The starting design was a nanobody set against a DUF4440 domain-containing protein from Actinomycetes. Its first binding loop and nearby framework lay along a target helix and the adjoining strand, while its glycine-rich third loop, CDR3, reached in among the target's helices, strands and loops.

Target sequence: MYTVYMSVLNELLAVEKRLAHGSGDDYAEVLHDDALVIVPGAVLDRAQCIAAMNSSPGWDETAFSDTRLIETVHTATVAYTFTGRRDDATYSATLASTYLRRDGDWRLLVHQQTPR

Starting nanobody: QLQLVESGGGLVQAGGSLRLSCTASGSAGLMGWFRQGPGKEREFVAYINWNDGSTYYADSVKGRFTISRDNAKNTLYLQMNSLKSEDTAVYYCAAVRGAGGFTTVWGKGTRVTVSS

Folding the sequences together gives this model.
């Protein structure tokens, strides 16, 4: 049980880290068709999220801490504190990502950011 | 750092039209307009996918407002027709940028007042 918990947590955190440094193509591979991405001031669907990522400047440094996992039979929610630095600006938020399991794959259904 | 500068706000009679402009100092894959009316929270108006031109509108403005872009001028437009007093607000240009921690970049805003 603990080993399965840590395996899923590590798997989904790896996806979150890939997305943090990725492009619109990385999101296109992971997003569920009906995904919602909720950020300060905006609610994006799948196509809008991919568009936003296509010109992302990236982060110079990232940190992922205070990680938690909540699992059901068909879903998993990973939550963590994200800190990103870009040039001389810093962004910090509590992030939560809910994945839906289908045919052995995890698809990102809901992603939410709450700025700190 | 990405800078967004709005212009074109002003006083207009109900039923009238106005075009807002937003010049960006850099690129973003998803850009749009938000507004904040007196005593209200900031609300979504429209988005445009900068690469393919796809558009998205809030229900309250569909059929009346048109978002568009000029890639050569790096300029975003909002054509507002059939204006109502409820459209009175400060209008903000916005760019949504992702890379793990999505953030929204805001302009300083331009005021639109619709008189009866």

Residues are numbered sequentially along each chain, without an antibody numbering scheme. Binder L30 rested on target helix residues Q48, A51 and A52, with binder Y47, N49, Y56 and V96 touching the same region. Binder residues 98 to 100 made backbone hydrogen bonds to target S56, W59 and Q113, and binder F102 sat in a largely hydrophobic pocket of target Y27, V39, L44, C49, A52 and M53. All structures here were computed, and every verdict on binding is a prediction from a modeled interface, not a measurement.

The first candidate carried A99→G, at a CDR3 position whose backbone hydrogen-bonded to target W59. The edit was expected to help greatly, and this candidate became the baseline, the design on which further edits were made and judged. G99 kept the bond, while binder R97 gained a salt bridge with target D87 and a backbone hydrogen bond to target R86, despite nearing that residue's positive charge. Removing the methyl group probably let the loop settle into a shape that alanine disfavored.

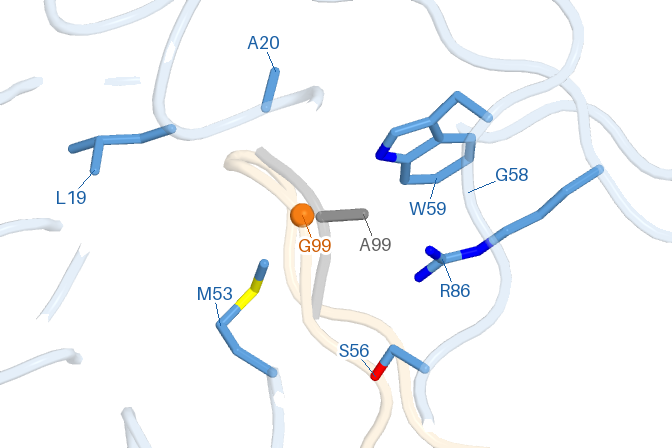
A99→G near target M53, W59 and R86, with the old side chain gray, the new one orange and target residues blue. Throughout, dashed lines are the polar contacts of just the one model drawn; the text goes by what most predictions agree on, which may be fewer bonds.

Next came T103→V, replacing a threonine that hydrogen-bonded to target R86 and lay against target Y91. It was predicted to be very harmful, and no reliable bound arrangement emerged. Valine is nearly the same size as threonine but has a methyl in place of the hydroxyl, so the hydrogen bond was the likely loss.

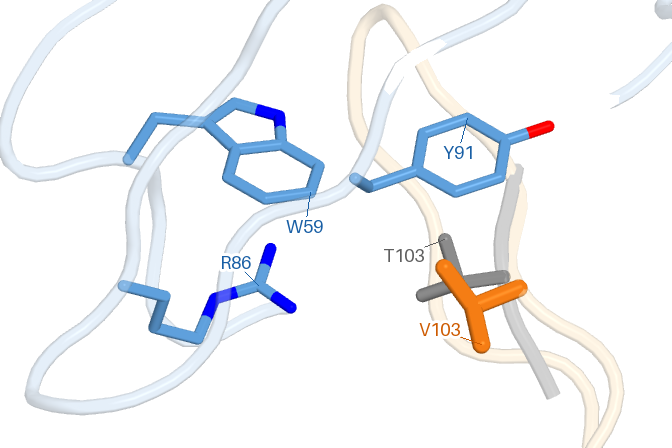
T103→V beside target W59, R86 and Y91.

G29→N + G101→M replaced two glycines. Binder G29 shared a backbone hydrogen bond with target N54, and G101 grazed target W59, F82, R86, Y91, L95 and Q113. The pair was expected to hurt badly. The nanobody could not be placed with confidence; either new side chain might have crowded the interface or distorted its loop.

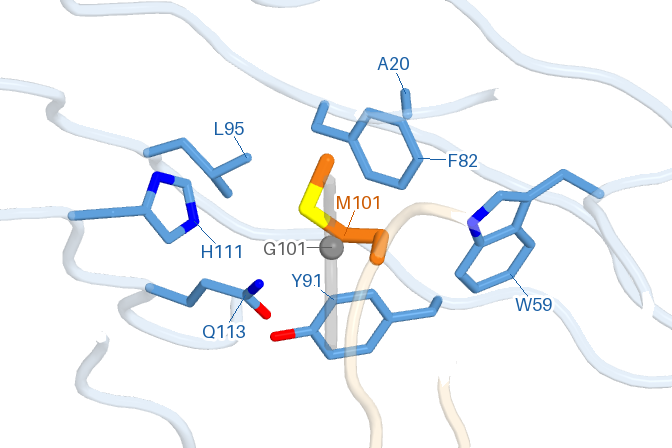
G101→M among target W59, F82, Y91 and L95.

In G29→T + Y47→T, the glycine bonded to target N54 changed together with a framework tyrosine that leaned on target L44 and Q48. This combination was predicted to be strongly harmful and gave no dependable pose. A branched residue may have strained the backbone at position 29, but that could not be separated from the loss of the ring at 47.

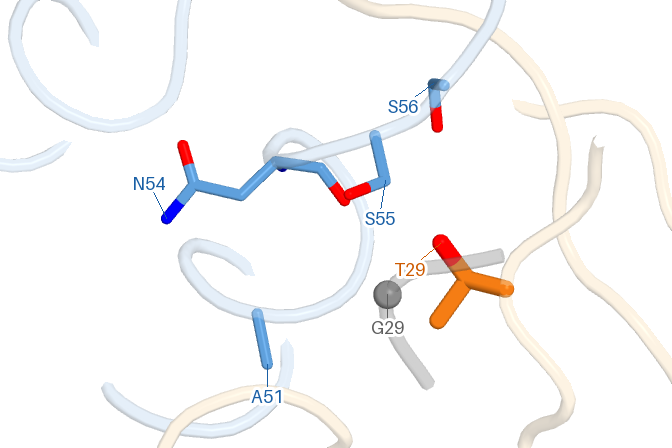
G29→T laid onto the earlier design's pose, near target A51, N54 and S55.

L30→I + Y47→W altered the leucine on target Q48, A51 and A52 and the tyrosine on target L44 and Q48. Together they were predicted to be harmless but no improvement, so the baseline stood. I30 lost target A51, and W47 only brushed target A42, L44 and Q48. Binder R97 meanwhile touched target S56 and moved clear of the charge on target R86, which may have offset the thinner packing.

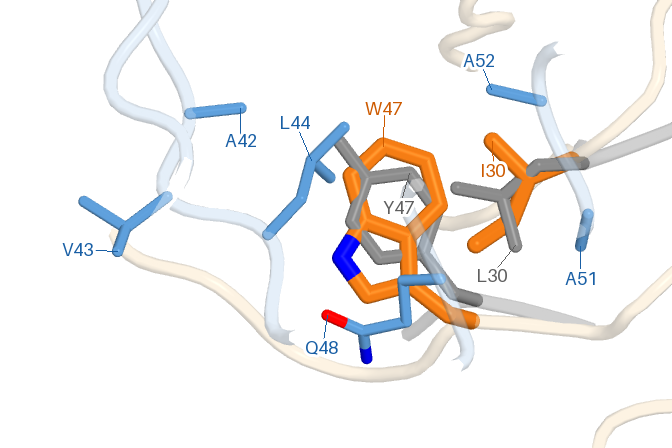
L30→I + Y47→W facing target A42, L44, Q48 and A52.

Another candidate, S27→Y + G99→L, changed a serine that skimmed target S55 and the glycine bonded to target W59. It was expected to hurt severely, and its position on the target was uncertain. Since removing a methyl at 99 had been favorable, leucine there was the likelier cause, although the tyrosine could have contributed.

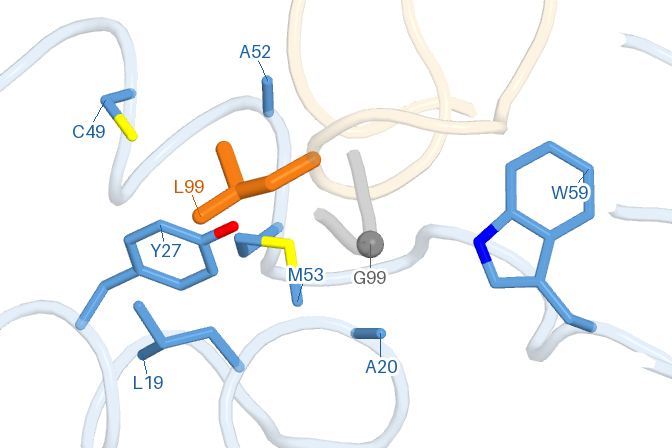
G99→L laid onto the earlier design's pose, near target Y27, M53 and W59.

L30→Y alone replaced the leucine lying on target Q48, A51 and A52. The edit was predicted to be very harmful, leaving no trustworthy model of the complex. The small alanines of this helix allow a close approach, and a long, rigid phenol probably did not fit where leucine had.

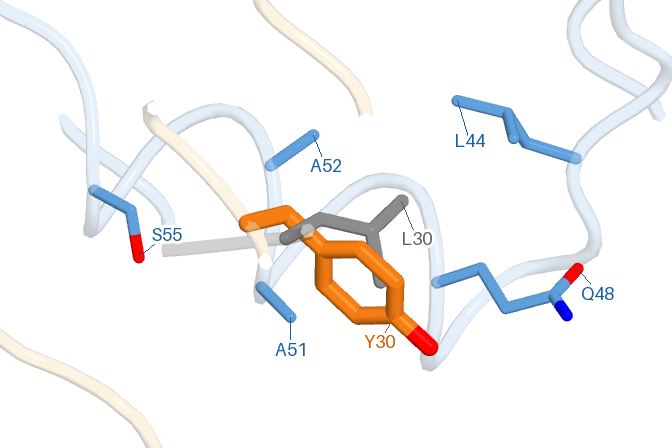
L30→Y beside target Q48, A51 and A52.

L30→Y + G99→F put rings in place of both that helix-facing leucine and the glycine bonded to target W59. These edits were expected to hurt greatly. Again no convincing pose appeared. Because Y30 had done as much alone, the result showed only that F99 did not rescue it.

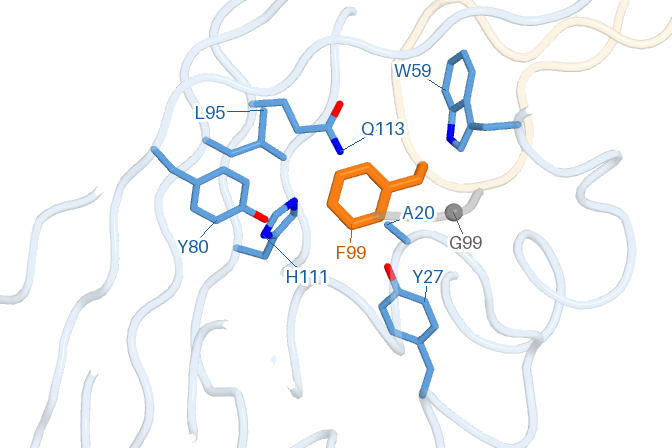
G99→F among target Y27, W59, H111 and Q113.

V96→I + G101→A added one carbon at each of two CDR3 sites. Binder V96 touched target A52, while G101 lay loosely near a group that included target F82 and Y91. The pair was predicted to be helpful, and both edits entered the baseline. I96 kept its contact, A101 packed against both aromatic rings, and binder G100 gained a backbone hydrogen bond with target L19. In exchange, binder R97 lost its backbone bond to target R86, and binder F102 lost target V39 and M53. Filling a small gap at 101 was a plausible reason, though neither edit was tested alone.

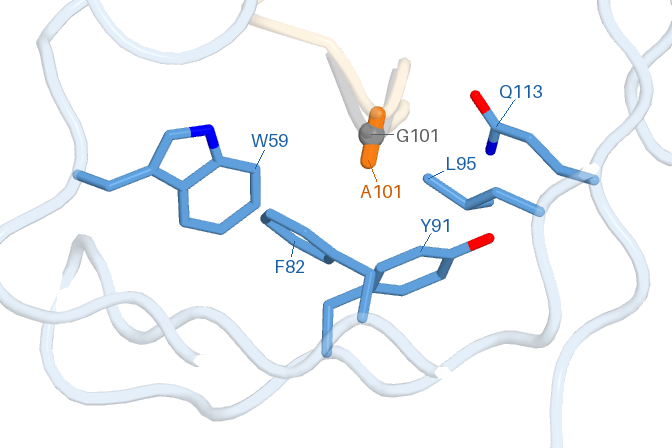
G101→A near target W59, F82, Y91 and L95.

R97→K + G99→L changed the arginine that lay on target P57 and paired with target D87, along with the glycine bonded to target W59. The candidate's edits were expected to hurt substantially. K97 touched target S55 and made no salt bridge, despite keeping the charge. L99 met target Y27, V37, V39, C49 and M53, and backbone hydrogen bonds from binder G29, G98 and G100 disappeared. Leucine seemed to have entered the pocket used by binder F102, pulling the loop out of register.

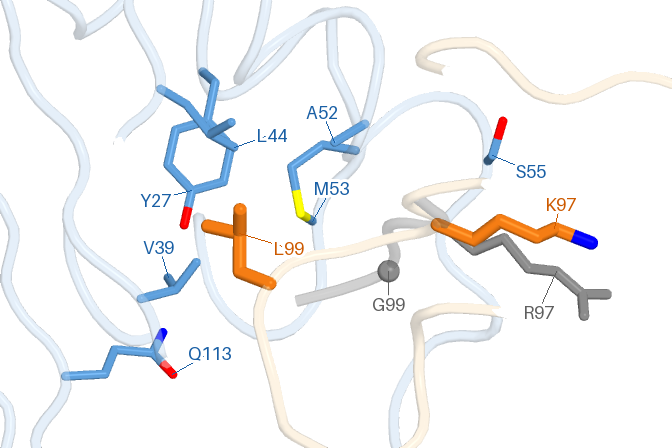
R97→K + G99→L near target Y27, V39, M53 and S55, with the old binder laid onto the new pose.

With R97→F + F102→L, the same salt-bridging arginine was replaced alongside the phenylalanine held by target Y27, V37, L44, C49 and A52. This was predicted to be highly harmful. F97 lay on target P57 and R86 but could not pair with D87. L102 reached only target V39 and M53 and lacked the backbone hydrogen bond that F102 had made to target Q113. New contacts elsewhere, including binder W106 on target G41, apparently could not repay the loss of an ion pair, pocket packing and backbone bonds.

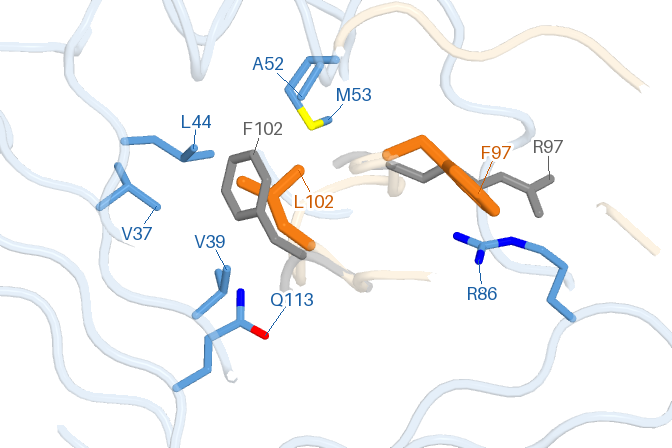
R97→F + F102→L with target V39, M53, R86 and Q113.

S27→N + Y47→F involved the serine at the edge of target S55 and the tyrosine that by now packed only on target L44. The two were expected to help and were carried forward. N27 remained marginal, whereas F47 covered target A42 as well as L44. Binder L30 also reached target L44, and binder F34 met target G41. Dropping the hydroxyl may have let the framework sit closer to this nonpolar strand, although a contribution from N27 was not excluded.

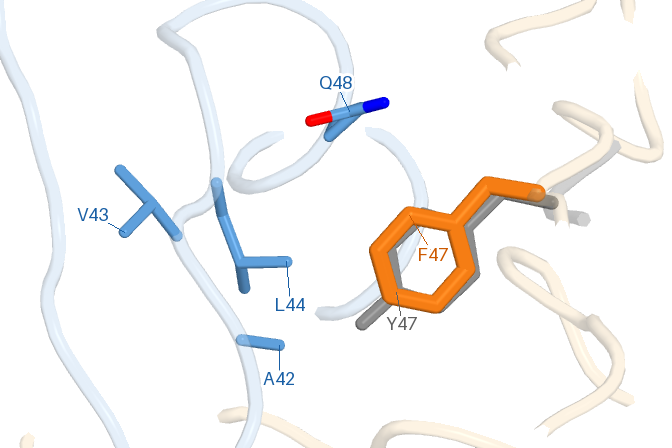
Y47→F beside target A42, V43, L44 and Q48.

L30→R + R97→Y put a charge where leucine covered target L44, Q48, A51 and A52, and removed the charge paired with target D87. The exchange was predicted to be very harmful, and the nanobody shifted on the target. R30 hydrogen-bonded to the backbone of target A52, N54 and S55, while Y97 lay on target W59 and A89. These new contacts probably counted for less than the original hydrophobic fit and salt bridge.

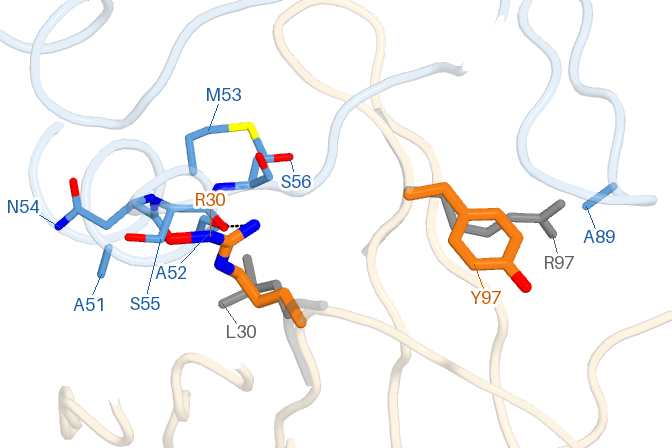
L30→R + R97→Y near target A52, N54, S55 and A89, with the old binder laid onto the new pose.

The single edit F102→M replaced the ring enclosed by target Y27, V37, L44, C49 and A52. It was expected to hurt. Methionine kept the backbone bond to target Q113 and much of the pocket, adding target M53 but losing V37 and L44. Binder L30 and F47 also lost some packing on the strand. A flexible chain seemed to fill this site less well than a broad, flat ring.

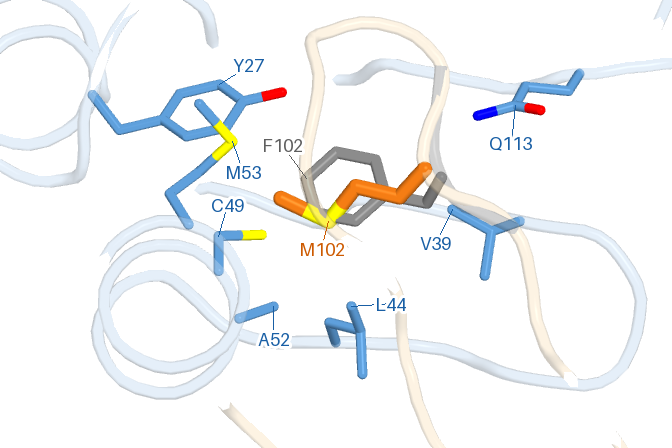
F102→M among target Y27, C49, A52 and M53.

L30→I then appeared on its own, at a leucine touching target L44, Q48, A51 and A52. On this baseline it was predicted to be strongly harmful. I30 held the helix but lost target L44, and binder I96 lost target A52. Branching nearer the backbone may have spoiled the fit, though these modest changes hardly explain so large an effect. The same edit had been tolerated alongside W47, before L30 reached target L44, suggesting that its cost depended on its neighbors.

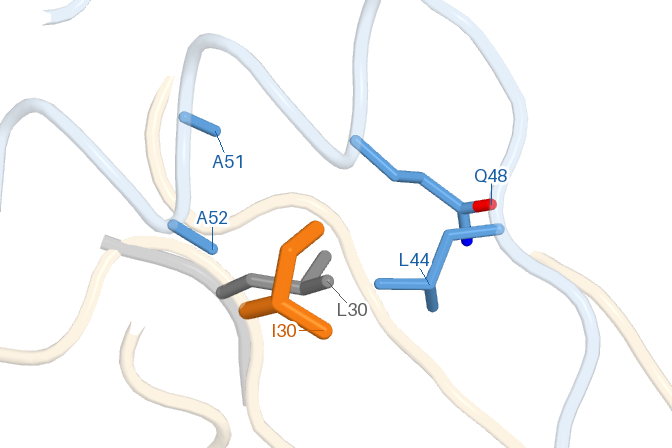
L30→I facing target L44, Q48, A51 and A52.

F47→S exchanged the ring on target A42 and L44 for a small polar group. The edit was expected to make little difference, and the baseline kept F47. S47 hydrogen-bonded to target Q48, binder Y56 packed on that same glutamine, and binder I96 moved from target A52 to L44. The new bond and the neighbors' adjustments probably compensated for the missing ring.

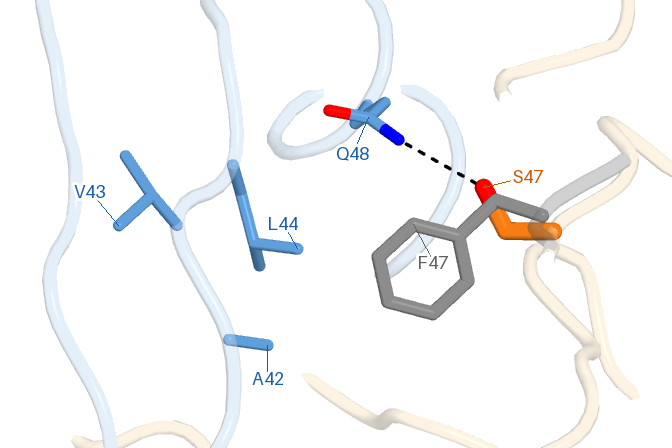
F47→S near target A42, L44 and Q48.

Y56→F removed the hydroxyl from a binder tyrosine in glancing contact with target Q48. It was predicted to be harmless, without a clear gain, and was not kept. F56 packed on target A47 and Q48, and binder T103 reached target W59, while binder Q1 left target D87. Extra contact at this rim of the interface appeared to be worth little.

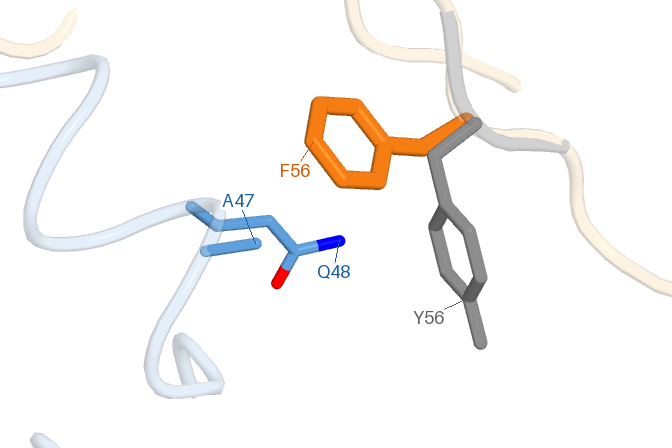
Y56→F beside target A47 and Q48, with the old binder laid onto the new pose.

In Y56→S + A101→Q, that rim tyrosine changed together with the alanine against target F82 and Y91. The pair was expected to hurt. S56 hydrogen-bonded to target Q48, and Q101 kept the aromatic contacts while adding target L95 and a hydrogen bond to target Y80. Binder L30 lost target A51. With contacts mostly gained, they did not explain the outcome; the cost of burying a polar amide is one possibility.

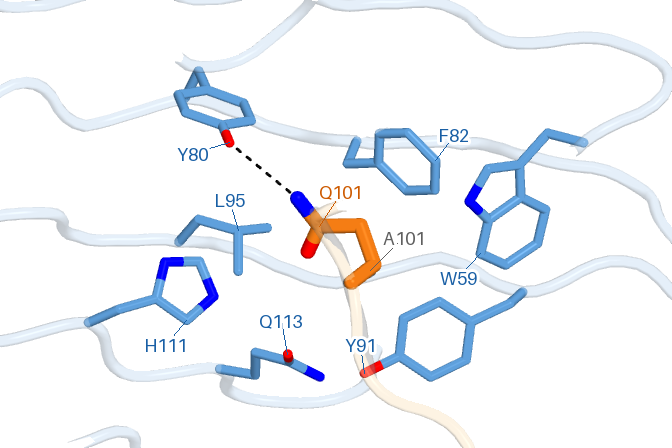
A101→Q among target Y80, F82, Y91 and L95.

N51→S + F102→S shortened a binder asparagine that just reached target N54 and the phenylalanine in the hydrophobic pocket. These edits were predicted to be harmful. S51 made no lasting contact. S102 kept the backbone bond to target Q113 but packed only on target V39, and binder F34 and F47 lost target G41 and A42, respectively. An underfilled pocket was the likely cause, in keeping with the methionine result, although the two edits were not separated.

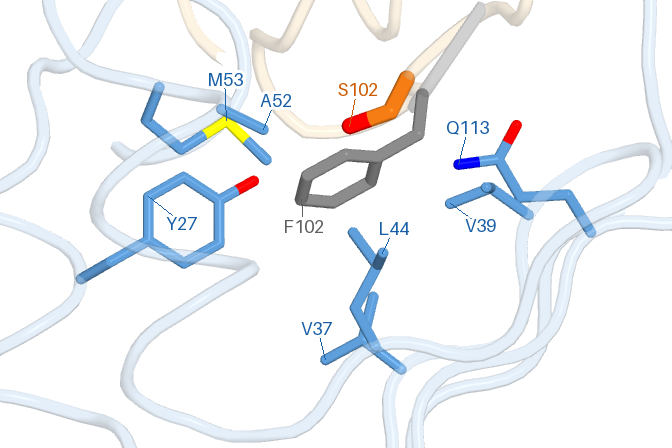
F102→S with target Y27, V37, V39, L44 and Q113.

The best design overall carried S27→N + Y47→F + V96→I + A99→G + G101→A. It was predicted to bind far better than the starting nanobody, and its interface was modeled with confidence.

Final nanobody: QLQLVESGGGLVQAGGSLRLSCTASGNAGLMGWFRQGPGKEREFVAFINWNDGSTYYADSVKGRFTISRDNAKNTLYLQMNSLKSEDTAVYYCAAIRGGGAFTTVWGKGTRVTVSS

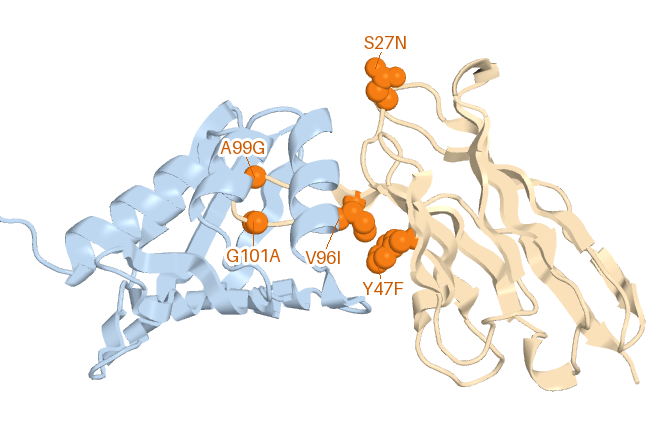
The whole final complex, with the target pale blue, the binder pale orange and side chains that differ from the start as orange spheres.

Against this target, the predictions favored a compact CDR3 that bonded through its backbone. Binder G98, G99 and G100 together reached target L19, Y27, S56, W59, R86 and H111, and glycine at 99 was the only improvement traced to a single edit. Around that stretch, the preferred binder residues were arginine at 97 to pair with target D87, a small alanine at 101 against target F82 and Y91, phenylalanine at 102 to fill the hydrophobic pocket, and threonine at 103 to hydrogen-bond with target R86.

Along the target's helix and strand, the predictions favored leucine at binder position 30, supported by an aliphatic residue at 96. Phenylalanine suited binder position 47, though serine did about as well, and position 56 accepted either tyrosine or phenylalanine. They disfavored reshaping L30, removing the ring at 102 or removing the hydroxyl at 103. On the less direct evidence of paired edits, they also argued against replacing G29 or R97 and against large side chains at 99 or 101.